A lysine on one of the target's helices offers a binder both a positive charge and a long hydrocarbon stem. The target is a bacterial stress-response A/B barrel domain-containing protein, and the binder is a nanobody. All structures and binding effects here are computed, and only experiments could confirm them.

Target sequence: MSHHLVQILLPLFDNQHEPLPGELHEQVKAKLTHEFGGVTAYVQAPAEGRWKDAGDETRDEMVMYEAVVDELDPAWWAQYRIVLMSHFQQKDIMVRALPILRL

Starting nanobody: QVQLVESGGGLVQAGGSLRLSCAASGSISSFADMGWYRQAPGKQRELVAAIHFAGLTYYADSVKGRFTLSRDNAKNTVYLQMNSLKPEDTAVYYCNVLGRGIYWGQGTQVTVSS

Co-folded model of the target and the binder:
């Protein structure tokens, strides 16, 4: 059984700098808690992220979600990323999985 | 362990309506997201409409105001009411459930003639 730490980075504000509904973030926590038994959320201080795409940088405040996954299903996470992009109104969302040893 | 059965596709003239159904059998988590995707020939599958387990709905911009997603929890069924259909709506429509696993229906063809 291989374990992974899955990380998701989601904004607190939309692309017009208006606050996204807090319900969106509560629903992410509820989904991940239900599906994987728990989720850790870190509110990230504004970090300057630069993505090669436009003249503008994206500096929205972000929340990092972490879930420990016993059996990684990449198709499931790819599908969930599409849902998250739609709900959070983003063209791209960081989702990554890091192999881990669970002690 | 979840099987999805789509129905309601077919051939319809532009401006017409169709109602797609997706009945889910088996055990569906109360935290499952359900929705519809479509794929036209030579194009990538795209999200059309989805309903979050907590009730939040999403519609692609190209279908807003014309398509309505609804869910019958008692029957584990989602419906996509498609009104004012256009030729560009022609595609295979797939039901999707995202619960503990990811599940897809077999697809139902929708063809809109001009």
């Amino acid at each position: 059984m291989s374990h992974h730490l899955v990380q998701i980075l989601l904004p607190l504000f939309d692309n017009q700098h208006e606050p996204l509904p807090g319900e969106l973030h509560e629903q992410v926590k509820a989904k991940l808690t239900h599906e994987f038994g728990g989720v850790t959320a870190y509110v990230q201080a504004p970090a300057e992220g630069r993505w090669k795409d436009a003249g503008d940088e994206t500096r929205d405040e972000m929340v990092m979600y972490e879930a420990v996954v016993d059996e990684l299903d990449p198709a499931w996470w790819a599908q969930y990323r599409i849902v998250l992009m739609s709900h959070f109104q983003q063209k791209d969302i960081m989702v990554r999985a890091l192999p881990i040893l669970r002690l | 362990q979840v099987q999805l059965v789509e129905s309601g596709g077919g051939l319809v003239q532009a401006g017409g309506s169709l109602r797609l159904s997706c009945a889910a059998s088996g055990s569906i988590s109360s935290f499952a997201d359900m929705g519809w995707y479509r794929q036209a020939p030579g194009k990538q599958r795209e999200l059309v409409a989805a309903i979050h387990f907590a009730g939040l709905t999403y519609y692609a911009d190209s279908v807003k105001g014309r398509f309505t997603l609804s869910r019958d929890n008692a029957k584990n069924t989602v419906y996509l009411q498609m009104n004012s259909l256009k030729p560009e709506d022609t595609a295979v429509y797939y039901c999707n459930v995202l619960g503990r696993g990811i599940y897809w229906g077999q697809g139902t063809q929708v063809t809109v003639s001009s």

Numbering runs sequentially along each chain, without an antibody scheme. At the start, the lysine, target K31, forms a salt bridge with binder D33 and hydrogen-bonds to the backbones of binder F31 and L98. L98 also rests against target W76, Q79 and Y80, while CDR2 reaches target Q27, S86 and H87. Every change is in the binder, and each variant is compared with the reference, the best design so far.

What does T57→K in CDR2 do? The modelled interface improves greatly, and this becomes the reference. Neither residue steadily touches the target, so the effect may be indirect: binder D33 gains contact with target V83 and binder L56 with target L24, while binder Y37 loses its packing on target Q79.

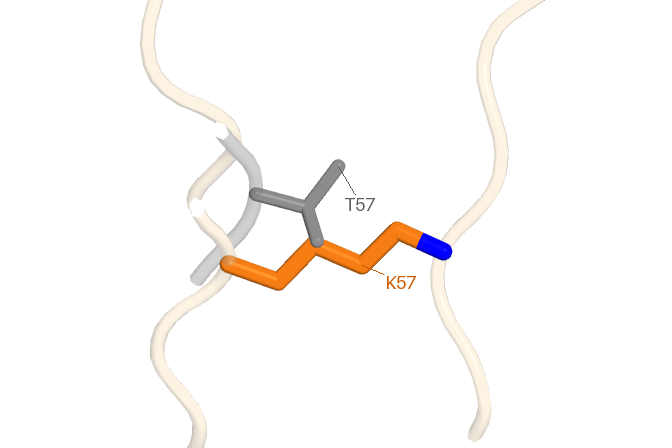
T57→K, with no target residue close enough to draw; close-ups show old side chains in gray, new ones in orange and target residues in blue. Only one of the repeated predictions is pictured each time, with dashes for its possible hydrogen bonds; the text counts only contacts that most of the models share.

How does F31→L + D33→N + H52→Y + L98→V fare? The combination is predicted to be very harmful. No reliable pose emerges. Neutralizing D33 removes the charge that paired with target K31, and two hydrophobic side chains shrink, but no single change can be blamed.

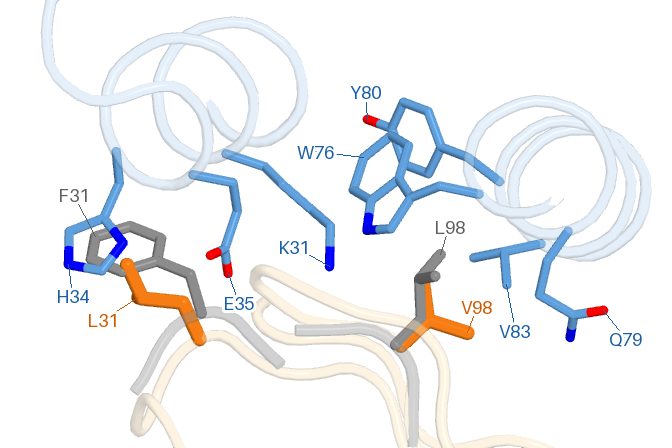
L98→V and F31→L laid onto the reference pose, near target K31, H34, W76 and Y80.

What follows from S29→R + A32→Y + I51→P + L98→F? The modelled interface deteriorates sharply, leaving the binder's placement uncertain. S29 had hydrogen-bonded to target H34 and E35. Three larger side chains could crowd the site, and proline could distort the start of CDR2.

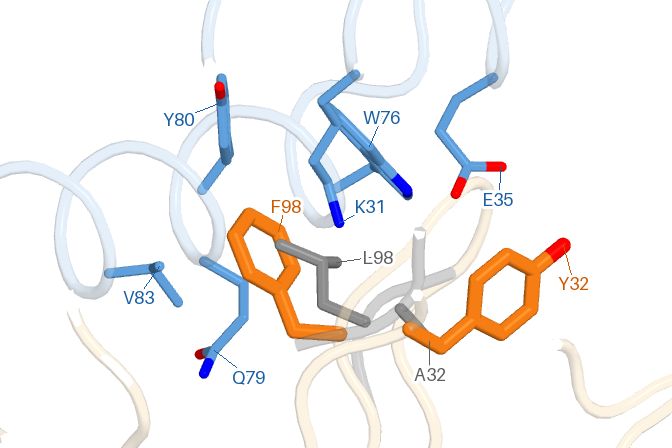
L98→F and A32→Y laid onto the reference pose, near target K31, E35, W76 and Y80.

What about G101→R in CDR3? It is predicted to be helpful and is carried forward. Glycine only grazed target W76, whereas arginine reaches target E71 and forms a salt bridge, a plausible source of the gain. Framework residues Y37 and L47 also pick up packing, though binder H52 loses its hydrogen bond to target Q27.

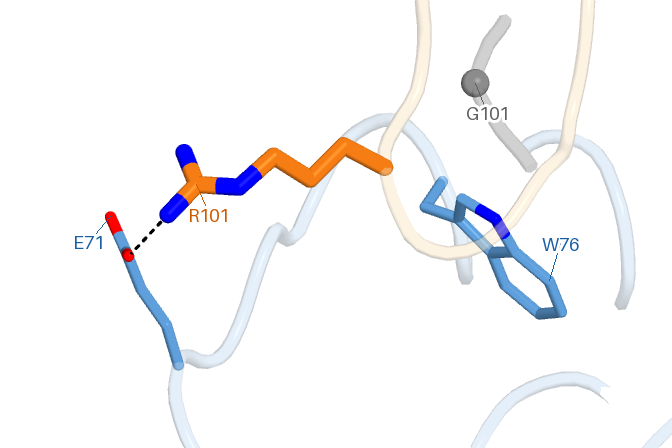
G101→R with target E71 and W76.

How does H52→N + Y58→A in CDR2 compare? The modelled interface improves, giving a new reference. Histidine merely lay against target Q27, while asparagine hydrogen-bonds to it, amide to amide. Alanine gives up tyrosine's packing on target I82 and S86. The new bond may outweigh that loss, but the changes are not tested separately.

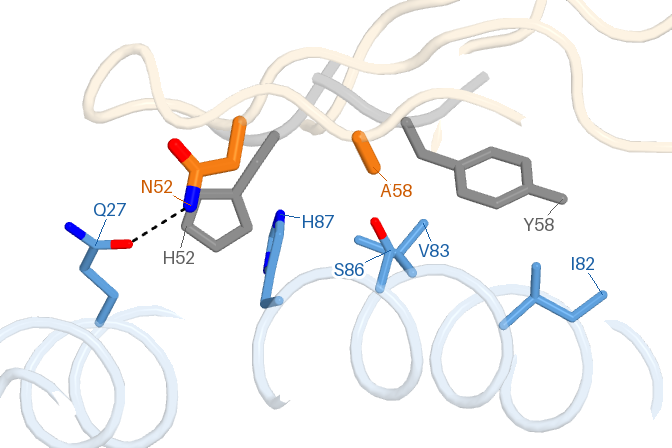
Y58→A and H52→N with target Q27, I82, S86 and H87.

What happens with S29→R + Y59→N + L98→E + I102→V? A large deterioration is predicted, with no dependable pose. Glutamate would put a charge where leucine met the rings of target W76 and Y80, and valine shortens a side chain that lay on target A75 and W76. Any of the four could contribute.

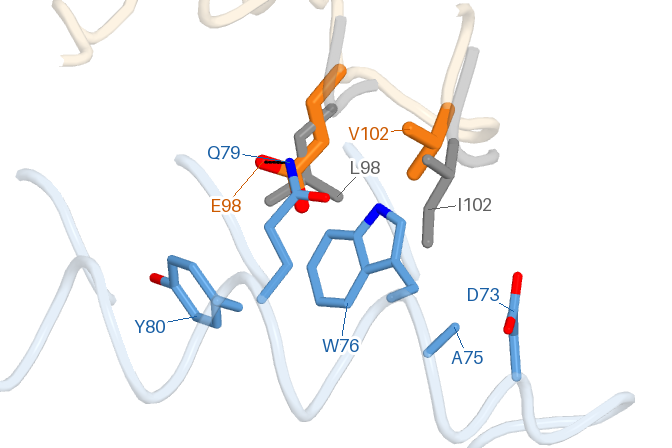
L98→E and I102→V with target A75, W76, Q79 and Y80.

Does A54→R in CDR2 matter? It is predicted to be harmless but no better, so the reference stands. Arginine leans on target Q27 as alanine did, and its charge finds no steady partner.

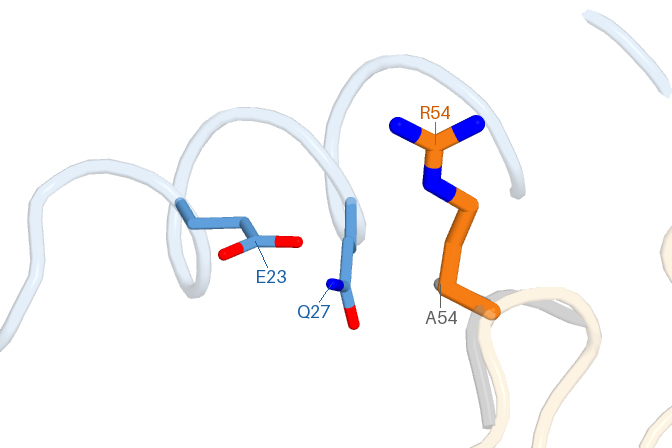
A54→R with target E23 and Q27.

What comes of G99→N in CDR3? The modelled interface deteriorates. The backbone hydrogen bond to target W76 survives, but binder L98 slips off target Q79 and binder S29 loses its bond to target E35. The loop may need glycine's small size or flexibility here.

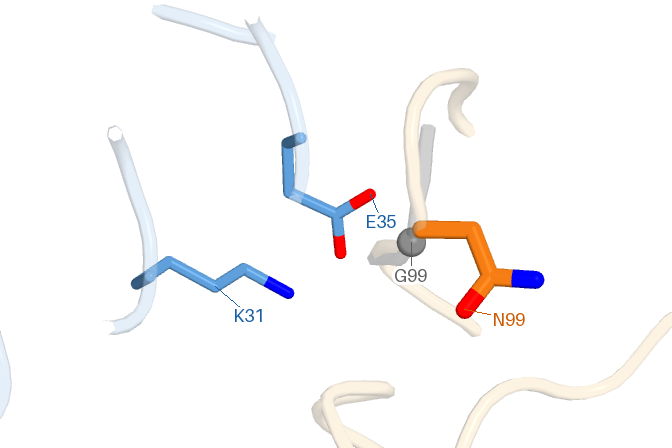
G99→N with target K31 and E35.

How does N96→D in CDR3 turn out? It is predicted to be strongly harmful. Asparagine hydrogen-bonded to target Q79, which aspartate hardly reaches. Since the two are similar in shape, the likely cost is a negative charge left unpaired in the interface.

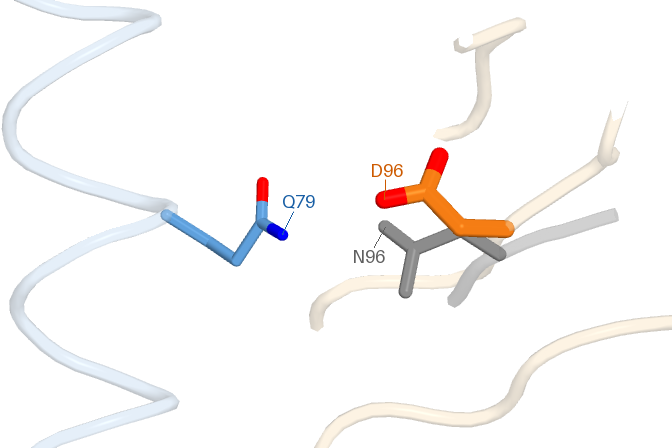
N96→D with target Q79.

What is the effect of F53→W in CDR2? The modelled interface holds about level, and the reference stays. Phenylalanine covered target Q27 and A30, while tryptophan covers Q27 and K31. The larger ring seems to trade one contact for another.

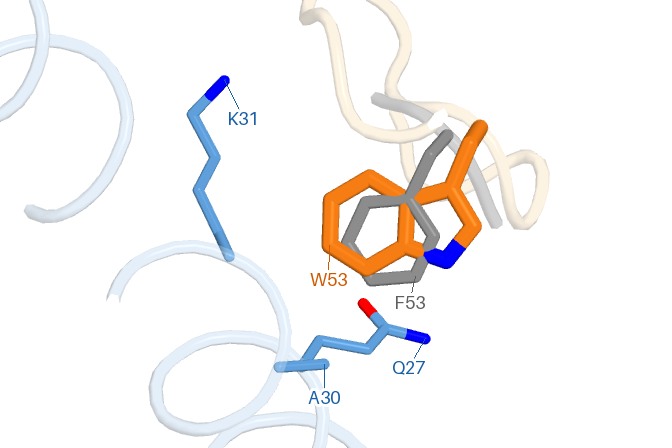
F53→W with target Q27, A30 and K31.

And N52→K in CDR2? The modelled interface deteriorates badly. Lysine lies along target Q27 and H87 but loses asparagine's hydrogen bond to Q27, and binder L56 shifts toward target E23 and L24. A long, charged side chain apparently fits poorly where a short amide sat.

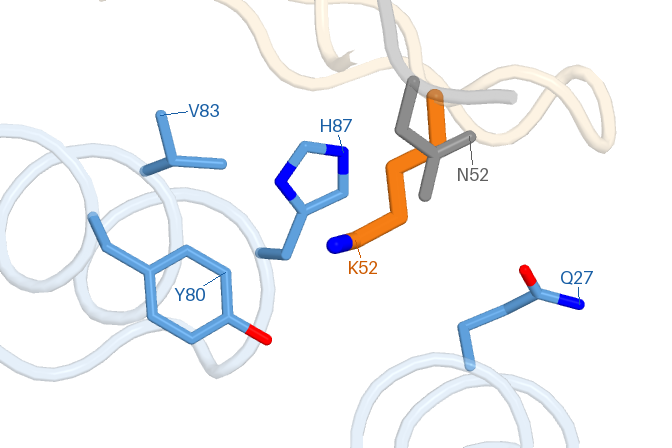
N52→K with target Q27, Y80, V83 and H87.

Where does S29→N in CDR1 lead? The change is predicted to be harmless, without displacing the reference. Serine hydrogen-bonded to target H34 and E35. Asparagine keeps the E35 bond and rests against H34, suggesting that either small polar residue serves.

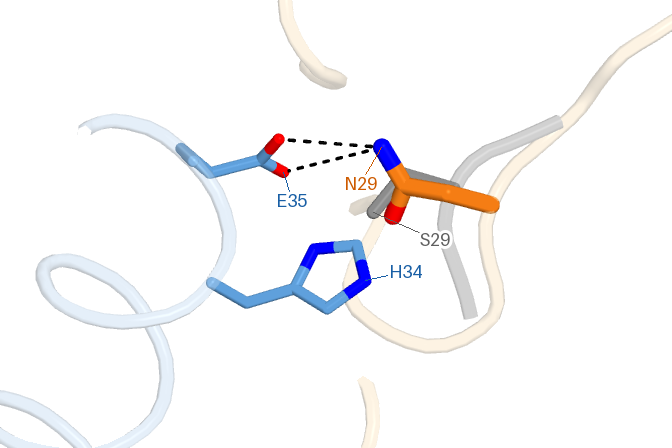
S29→N with target H34 and E35.

What does F31→I + F53→S + R100→K + I102→M produce? The set is predicted to be very harmful. Both aromatic rings go, along with their contacts to target A30, and binder N52 loses its bond to target Q27. New hydrogen bonds, from S53 to target Q27 and from the K100 backbone to target E35, do not appear to compensate. Lost aromatic packing is one possible cause.

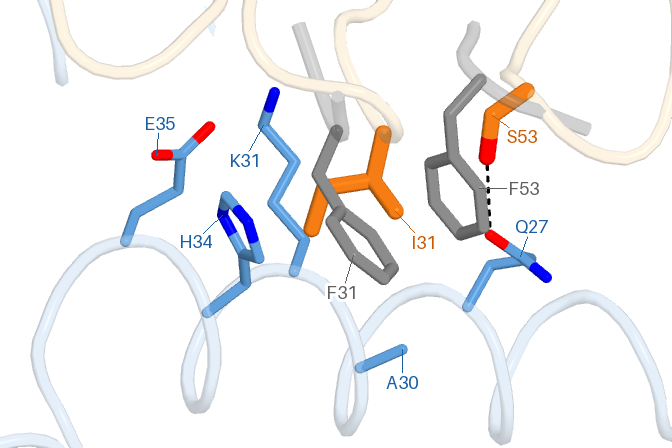
F31→I and F53→S with target Q27, A30, K31 and H34.

How about A54→T + A58→Y + N96→L + L98→S? The modelled interface is about unchanged, and the reference remains. L96 loses the hydrogen bond to target Q79, but S98 bonds to both Q79 and target W76 in place of leucine's packing. T54 bonds to target Q27, and Y58 covers target I82, V83 and S86. Gains may offset losses, and neither N96 nor L98 appears indispensable in this setting.

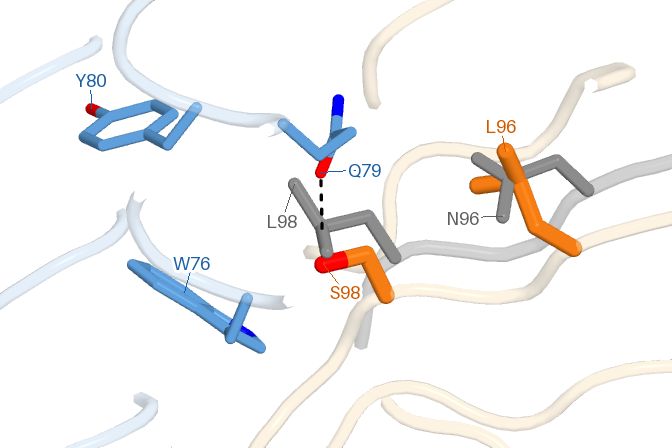
L98→S and N96→L with target W76, Q79 and Y80.

What results from F31→I + N52→A + K57→Y + L98→I? The modelled interface deteriorates steeply. I31 no longer reaches target A30, alanine cannot make asparagine's bond to target Q27, and I98 exchanges target Y80 for V83. Position 57 only brushes target H87 either way. The damage cannot be assigned to one change.

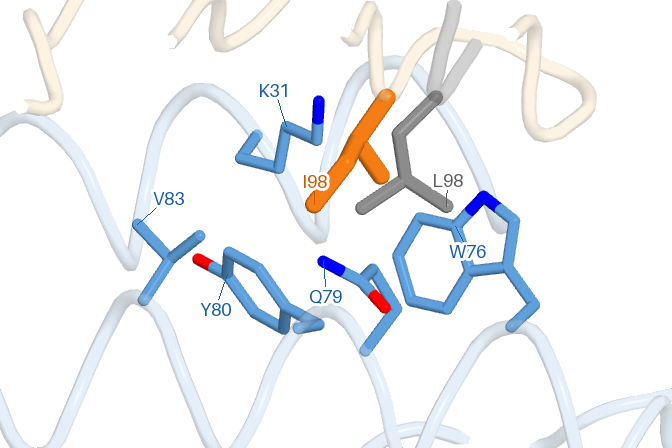
L98→I with target K31, W76, Q79, Y80 and V83.

How does A32→S + A54→R + A58→Y + R101→F perform? It is predicted to be helpful and becomes the reference. Y58 spreads over target I82, V83 and S86, which alanine scarcely approached. F101 packs against target E71, which arginine by now only grazed. S32 makes little contact, and R54 stays on target Q27. Added aromatic packing may explain the gain, though neither ring is tested alone.

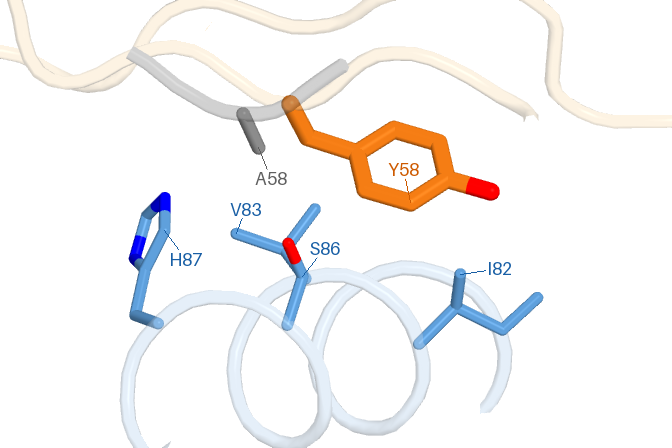
A58→Y with target I82, V83, S86 and H87.

This variant is the best overall, with a confidently modelled interface predicted to be far better than the starting one. It differs from the start by A32→S + H52→N + A54→R + T57→K + G101→F, with Y58 restored.

Final nanobody: QVQLVESGGGLVQAGGSLRLSCAASGSISSFSDMGWYRQAPGKQRELVAAINFRGLKYYADSVKGRFTLSRDNAKNTVYLQMNSLKPEDTAVYYCNVLGRFIYWGQGTQVTVSS

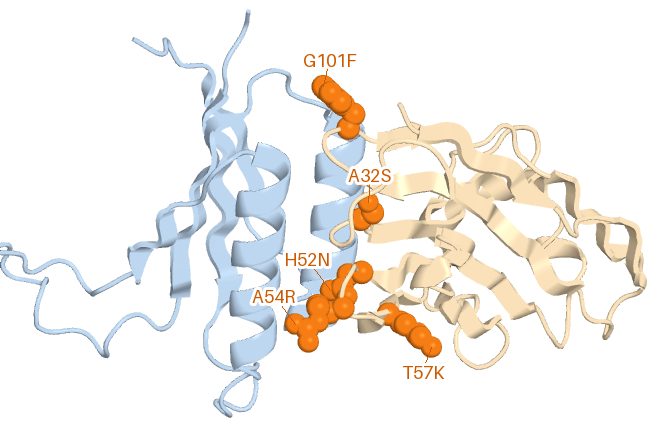
The final complex, with the target pale blue, the binder pale orange and side chains that differ from the start as orange spheres.

The predictions favor a binder that surrounds target K31 with an acidic D33 and the backbones of positions 31 and 98. They favor aromatic rings at 31 and 53 along that helix, a small polar residue at 29 by target H34, and a short amide at 52 for target Q27. Against target W76, Q79 and Y80, they support leucine at 98 with neutral asparagine at 96 and glycine at 99, although S98 with L96 is tolerated in one combination. Tyrosine at 58 and a side chain at 101 long enough to reach target E71 extend the interface, and lysine at 57 is favored for reasons the contacts leave unclear. The clearest things to avoid are aspartate at 96, lysine at 52 and asparagine at 99. Combinations that remove the ring at 31 also fare poorly in the models.